Minibinder substitutions against a Microvirga TonB-like protein

The target is a TonB-like protein from Microvirga, or possibly one domain of it. Its site combines a helix, a neighboring sheet with an exposed edge strand, and nearby loops. All structures and outcomes here are computed predictions, and none comes from an assay.

Target sequence: MKQLAFGLTAVLLASTAAVAQQAPVGPPVNTLQEMGTALWSCWTPPPDTQNFQVTIRFSLKRSGEVLGKPMITYSTFNGTDEEQRIIMDRILASLDACTPVNLTPALGGAVAGRMLIMTFTSPSTKA

Starting binder, 71 residues: MKTLKVLMIGVFKDGKKEVLGEDEFEVESEELDKIFKKPNKKLQKEQDKLIKKYVKDKNYDHYIFFFFDDN

A model of the two together, with the target as the first chain:
């Protein structure tokens, strides 16, 4: 914890929590496409799971932080309940690891507070 | 009737990702809360359609369908 009285004293009104906790993850993103890939940049599928669906619902703050708690609204998995829980936990951990997303001010303003719904869907065994 | 923007992302086994396309998905406003809370045939049919439309010759491990209300 570095406290420099020089040049930073005037910003103490921001309190220690304003920006201190986390820098945004990754380079700035300007589009919905870039945001989508950035949100899941920390996600890698487990090597042996193929037939699953997981739907997650959440919002972002203007800062790119997750607003509130993300919700897995349903999941299916062609395997054990333990494997299904592992996938859901890894999705949530991945989202936590890669937020705050480095949103530009314009994109942050456009998406802030809006409900994001994402469905992870393995290729159908019926494909 | 509500129109959602859909962003489709392909995910490889190693975690590399590619944006496959953007499209629109129409859903009845009264169904909006329901179609994402349990398995839904209309949603599955739309996902299958998007896979056929945007997935070419690559083998992705899975897809992420990103639904967003742009209005």
């Amino acid at each position: 914890m570095k406290q420099l009285a020089f040049g930073l004293t005037a910003v103490l009104l921001a309190s220690t929590a304003a920006v201190a906790q986390q820098a945004p993850v990754g380079p700035p993103v300007n589009t919905l496409q870039e945001m989508g890939t950035a949100l899941w940049s920390c996600w890698t599928p487990p090597p042996d799971t193929q037939n699953f669906q997981v739907t997650i619902r959440f919002s972002l703050k203007r800062s790119g932080e997750v607003l509130g708690k993300p919700m897995i609204t349903y999941s299916t998995f062609n395997g054990t309940d333990e494997e299904q829980r592992i996938i859901m936990d890894r999705i949530l951990a991945s989202l936590d690891a890669c937020t705050p997303v480095n949103l530009t001010p314009a994109l942050g303003g456009a998406v802030a507070g809006r409900m994001l719904i994402m469905t992870f869907t393995s290729p159908s065994t019926k494909a | 009737m509500k129109t959602l923007k859909v962003l489709m992302i392909g995910v490889f086994k190693d975690g590399k990702k590619e944006v496959l396309g953007e499209d629109e998905f129409e859903v009845e406003s009264e169904e909006l809360d329901k179609i994402f809370k349990k398995p839904n045939k209309k949603l599955q049919k739309e996902q299958d359609k998007l896979i056929k439309k945007y997935v070419k010759d690559k083998n992705y491990d899975h897809y992420i369908f990103f639904f967003f209300d742009d209005n």

The binder's third strand pairs with target Ile117, Thr119 and Thr121, while its other strands face the target helix around Gln33 and Trp40. Each variant is made from, and compared with, the best design so far, called the template. Substitutions are always in the binder.

I9A is predicted to stabilize the complex. In the binder's first strand, Ile9 lies against target Gly36, whereas alanine meets target Trp40. Binder Leu7 also reaches Trp40, and binder Ile64 gains target Met118. The smaller side chain may let the sheet settle closer to the helix, outweighing the loss of some peripheral hydrogen bonds. This variant becomes the template.

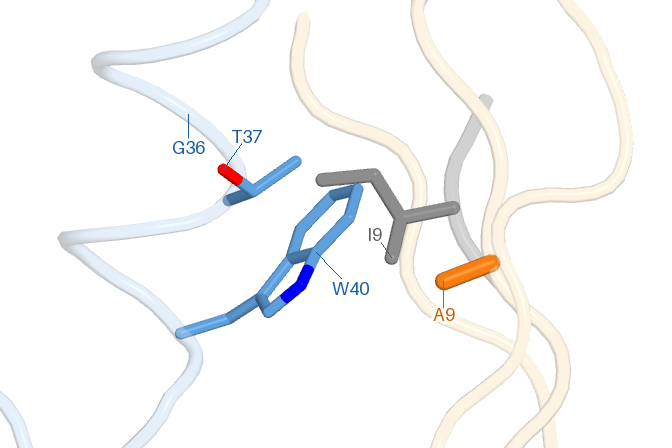
I9A, with the old side chain in gray, the new one in orange, and target Gly36, Thr37 and Trp40 in blue. Only one of the repeated predictions is pictured each time, with dashes for its possible hydrogen bonds; the text counts only contacts that most of the models share.

I64N is computed to be highly unfavorable. Binder Ile64, on the third strand, sits among target Trp40, Met118 and Phe120, and with asparagine the binder cannot be placed reliably. Burying an amide among these nonpolar groups probably strips it of water without supplying hydrogen-bond partners.

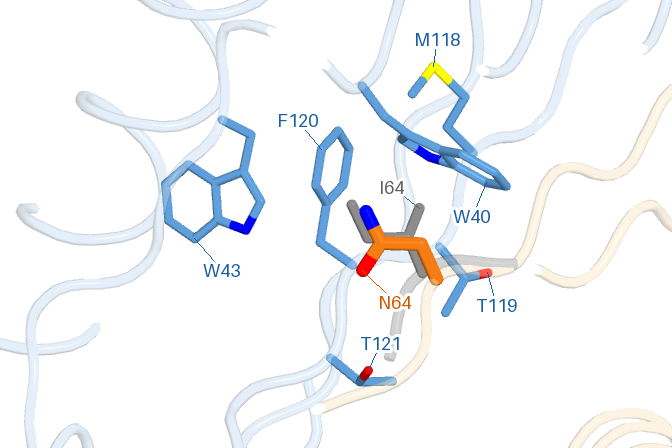
I64N beside target Trp40, Met118 and Phe120.

K37E + H62Q is predicted to be neutral. In the binder's first helix, Lys37 only grazes target Arg57, while glutamate forms a salt bridge with it. On the third strand, binder Gln62 keeps histidine's hydrogen bond to target Trp43 and adds contact with Ser122. These additions bring no net benefit, and the template stays.

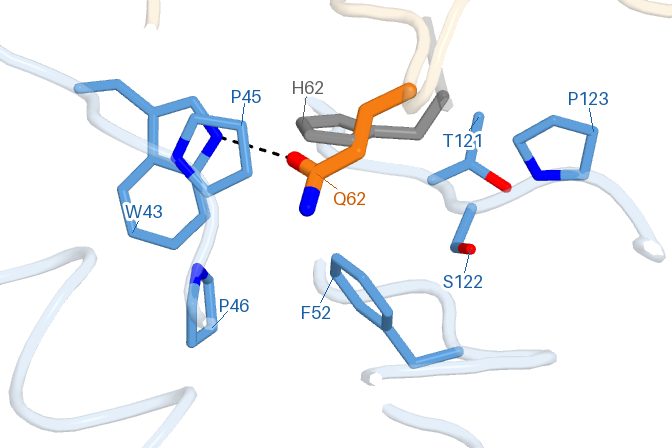
H62Q near target Trp43, Pro45, Phe52 and Ser122.

A9V + Y60V + F66L scores below the template. Binder Val9 still touches target Trp40, and binder loop position 60 remains marginal. Leucine at 66, however, loses phenylalanine's reach to target Met35, Gly36 and Leu39. Underfilling the space between the target's helix and sheet is a plausible cause, though F66L is not tested alone.

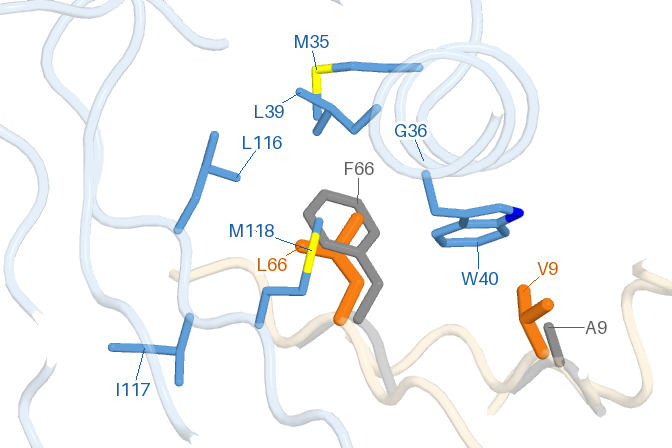
F66L and A9V with target Met35, Gly36, Leu39 and Trp40.

I64T + F65P is predicted to destabilize the complex greatly, and no dependable binding mode emerges. Threonine brings a hydroxyl into isoleucine's nonpolar pocket. Proline lacks an amide hydrogen and likely disrupts the backbone pairing of binder Phe65 with target Thr119. Either could be responsible.

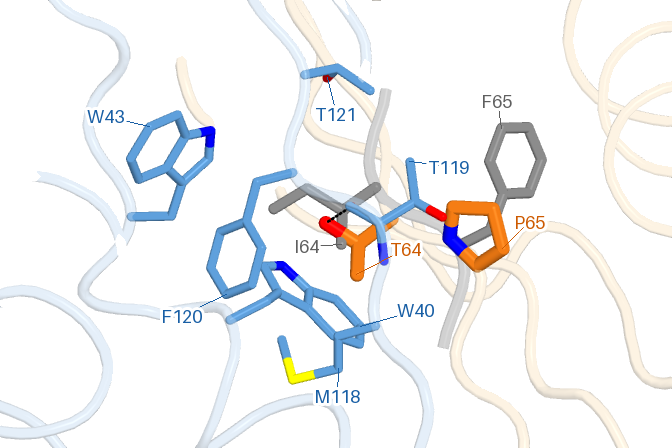
I64T and F65P near target Trp40, Thr119 and Phe120.

With E22D + Q44L + Q47V, the modelled interaction gets much weaker, and the binder's placement becomes uncertain. Binder Glu22, on the second strand, hydrogen-bonds to target Gln33, which the shorter aspartate may not reach. The glutamines in the binder's second helix only skim a polar patch around target Gln53, where nonpolar replacements may fit poorly. Their separate effects are unknown.

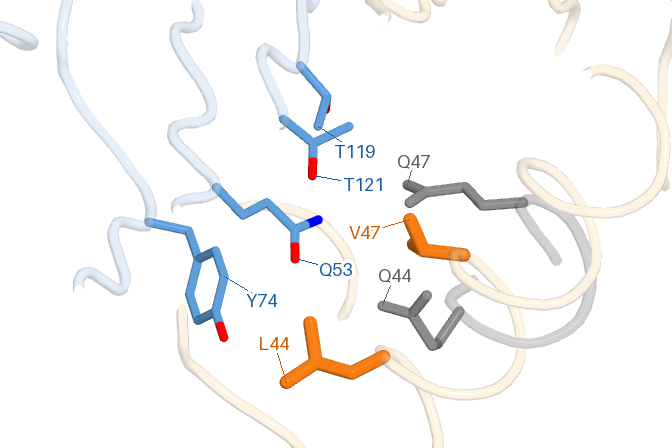
Q44L and Q47V facing target Gln53, Thr119 and Thr121.

F36W + I64F scores far below the template. In the binder's first helix, tryptophan moves a backbone hydrogen bond from target Thr73 to Arg57. Binder Phe64 has the same partners as isoleucine, but binder Glu22 loses target Gln33. The added bulk may push the surfaces out of alignment, although the contacts do not show which ring is at fault.

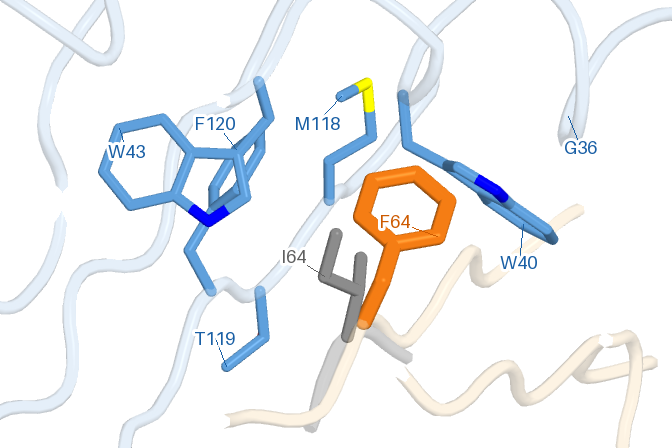
I64F among target Trp40, Met118 and Phe120.

K17Q + E22V + Y63F is computed to be unfavorable. On the binder's second strand, Gln17 bonds to the backbone of target Trp40 but gives up Trp43, and binder Val22 touches target Gln33 without hydrogen bonding. Binder Phe63 retains strand pairing but loses side-chain contact with target Thr121. These small losses may add up.

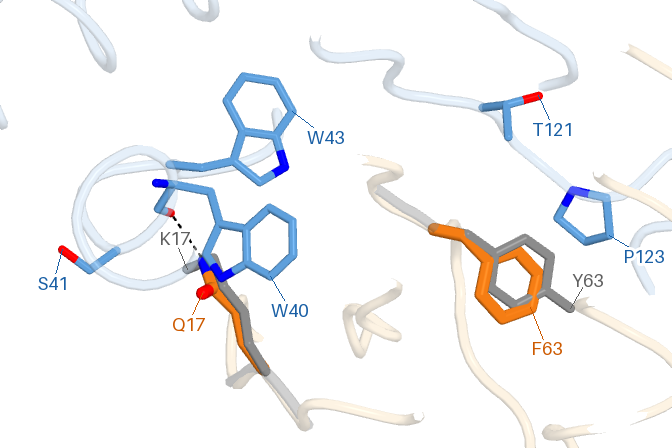
Y63F and K17Q with target Trp40, Trp43, Thr121 and Pro123.

V11I scores level with the template and is not kept. The longer first-strand side chain rests on target Pro45, which valine hardly reaches, while binder His62 loses its hold on target Trp43. The gain and loss may cancel.

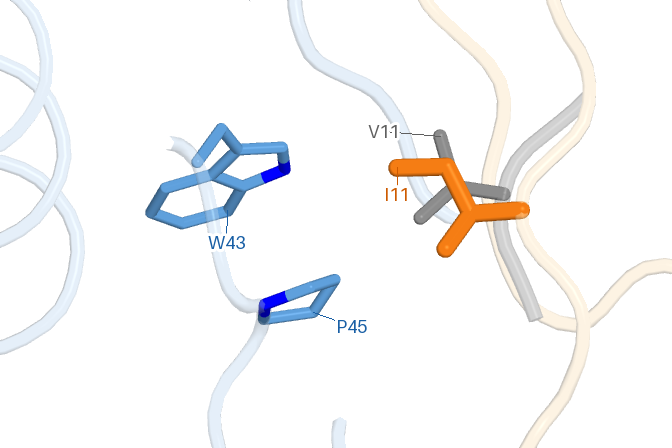
V11I next to target Trp43 and Pro45.

Y63D is predicted to be strongly deleterious. Aspartate preserves the backbone bond to target Thr121, but the ring's packing against Thr121 and Pro123 disappears and the binder shifts. Strand pairing alone seems insufficient here, and a charge beside the interface may carry its own cost.

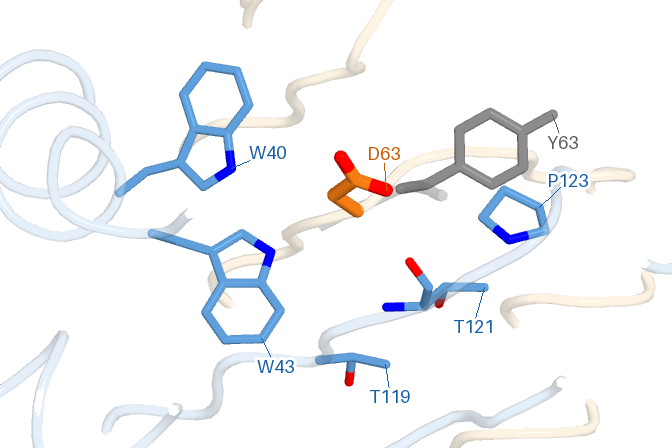
Y63D alongside target Thr119, Thr121 and Pro123.

A9L + D61K makes the modelled interaction weaker. At the start of the third strand, binder Lys61 keeps a hydrogen bond to target Thr49 and adds contacts with Pro45 and Pro47. Yet binder positions 7 and 9 both lose target Trp40, reversing the packing gained with I9A and suggesting again that position 9 has little room.

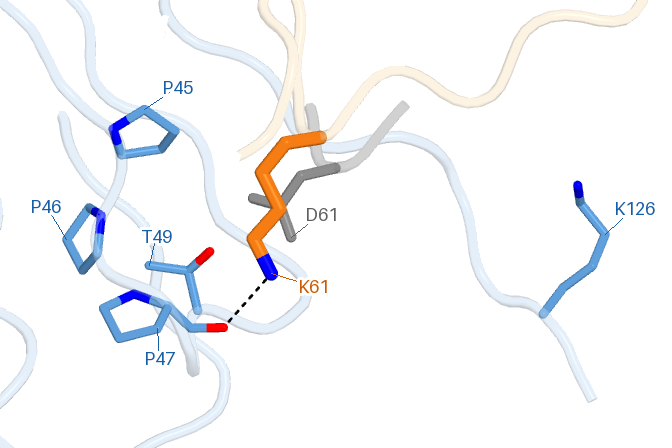
D61K near target Pro45, Pro47 and Thr49.

K38L + D61R + F66E is computed to be very unfavorable, leaving no credible docked arrangement. In the template, binder Lys38 is a peripheral loop residue, and binder Asp61 bonds to target Thr49. The likeliest culprit, though not isolated, is F66E, which puts a charge where the ring lay among target Leu39, Trp40, Leu116 and Met118.

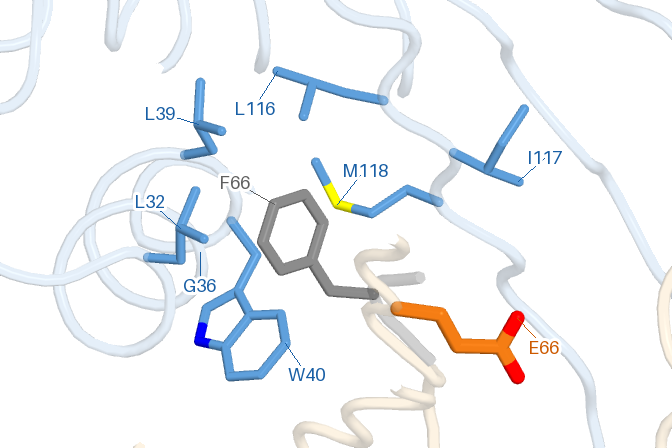
F66E, overlaid on the template's pose, with target Leu39, Trp40, Leu116 and Met118.

K37V is predicted to be neutral, so the template stands. Lysine and valine both merely brush target Thr73 and Tyr74, consistent with a tolerant position on the rim.

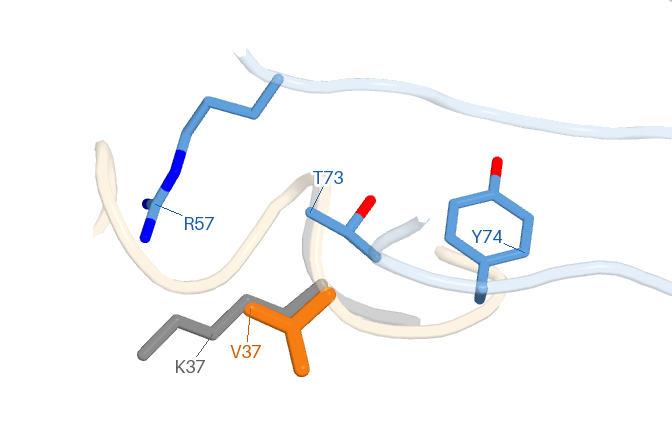
K37V beside target Arg57, Thr73 and Tyr74.

K37E + D69E scores above the template and replaces it. Binder Glu37 makes only glancing contact with target Arg57 this time. At the end of the third strand, binder Glu69 loses aspartate's backbone hydrogen bond to target Arg114, while binder Phe36 gains target Met115. The contacts do not clearly explain the improvement, although longer-range attraction to Arg57 could contribute.

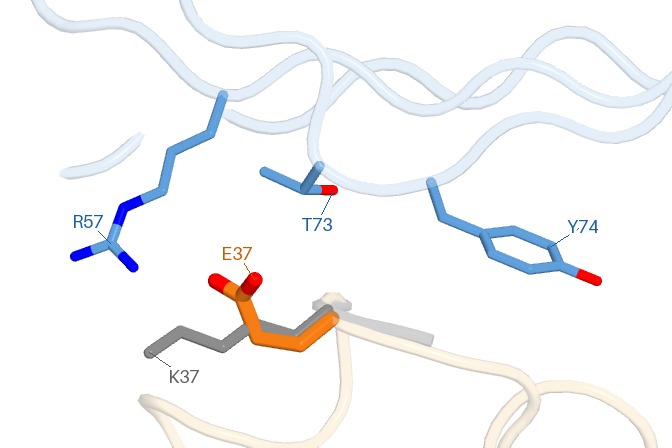
K37E with target Arg57, Thr73 and Tyr74.

F67L is predicted to destabilize the complex. Both residues pair with the backbone of target Ile117 and lie against that residue, so the contacts offer no clear explanation. Leucine may simply cover the edge strand less fully.

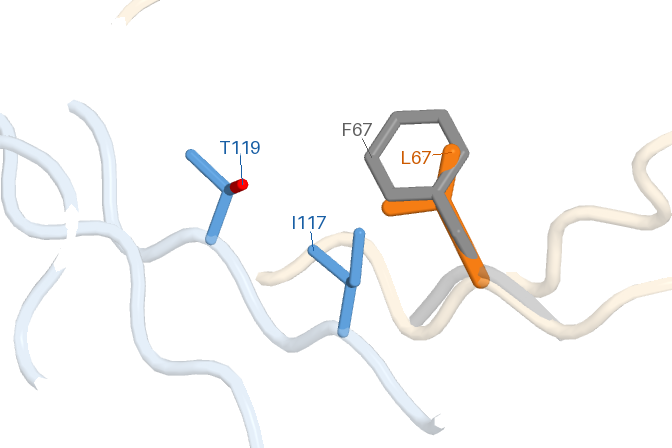
F67L opposite target Ile117 and Thr119.

F36Y + H62Q + F67L is computed to be favorable and becomes the template. Binder Tyr36 trades a backbone hydrogen bond with target Thr73 for one with Arg57, and also rests against that arginine. Binder Gln62 again adds target Ser122, and binder Leu67 keeps its pairing. Since H62Q was part of a neutral variant and F67L alone was unfavorable, tyrosine is a plausible contributor, but the benefit may depend on the combination.

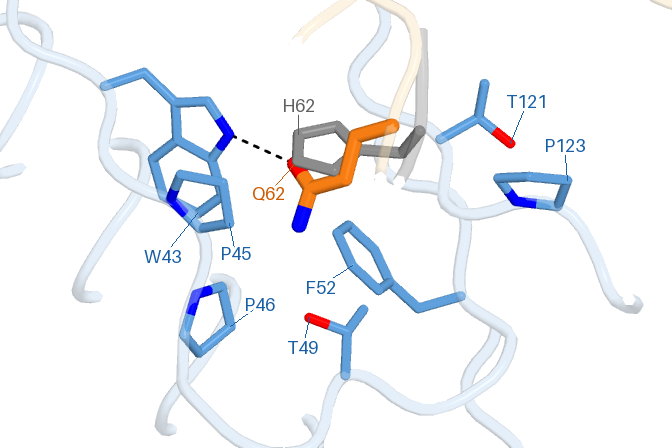
H62Q among target Trp43, Pro45 and Phe52.

E22R + I64G scores far below the template. Binder Arg22 touches target Gln33 but lacks glutamate's hydrogen bond. Glycine vacates the pocket formed by target Trp40, Trp43, Met118 and Phe120, and binder Leu7 and Phe66 also lose Trp40. The resulting cavity probably matters most.

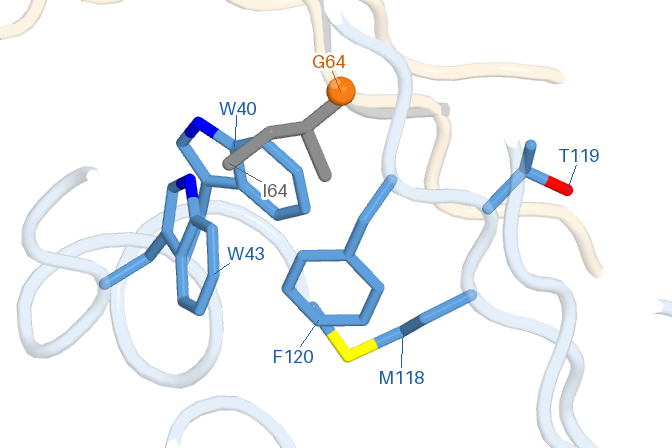
I64G with target Trp40, Trp43, Met118 and Phe120.

Y36I + D61W + Q62L is predicted to be severely deleterious, and the complex cannot be modelled with confidence. Isoleucine removes the ring beside target Arg57, tryptophan adds bulk near target Pro45, and leucine lacks the amide suited to bonding with target Trp43. Any of these might contribute.

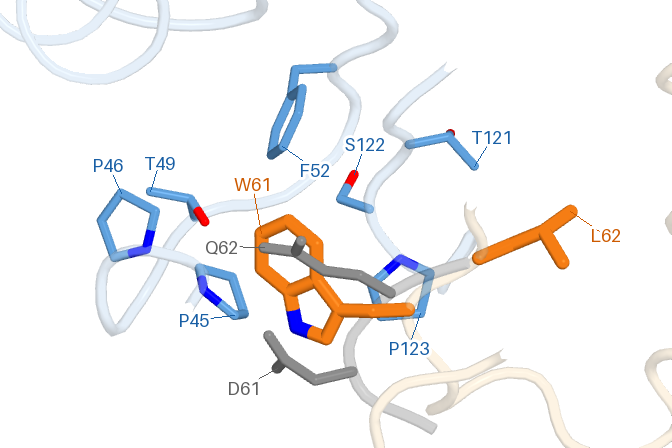
D61W and Q62L near target Pro45, Phe52 and Ser122.

The best design carries I9A + F36Y + K37E + H62Q + F67L + D69E. It is predicted to form a far more favorable complex than the starting binder, and its interface is modelled with confidence.

Final sequence: MKTLKVLMAGVFKDGKKEVLGEDEFEVESEELDKIYEKPNKKLQKEQDKLIKKYVKDKNYDQYIFFLFEDN

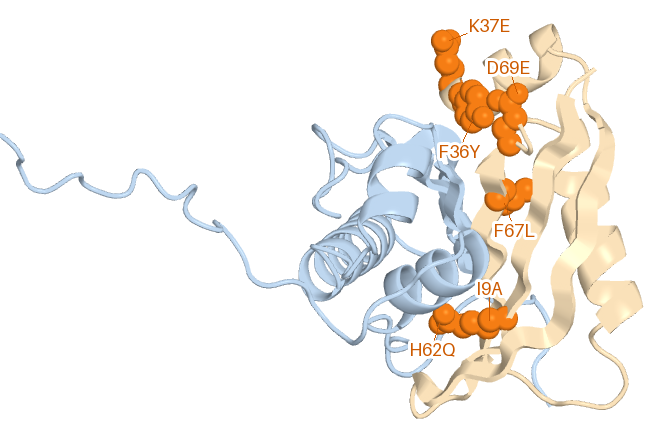
The final complex, with the target in pale blue, the binder in pale orange and side chains that differ from the start as orange spheres.

The predictions favor a binder whose positions 63, 65 and 67 pair through the backbone with target Thr121, Thr119 and Ile117, with nonpolar side chains between them filling the space around target Trp40 and Met118. Isoleucine suits binder position 64 and phenylalanine suits 66, while a small residue at 9 appears to let the sheet sit close. Tyrosine at 63 covers target Pro123.

Around this core, the favored binder has tyrosine at 36 beside target Arg57, glutamate at 22 for target Gln33, and lysine at 17 with glutamine or histidine at 62 for target Trp43. Binder positions 11 and 37 are more forgiving, and leucine at 67 is favored only in combination. The predictions argue against polar or charged residues at 64 and 66, a cavity or a ring at 64, aspartate at 63, bulk at 9, and proline in the pairing strand.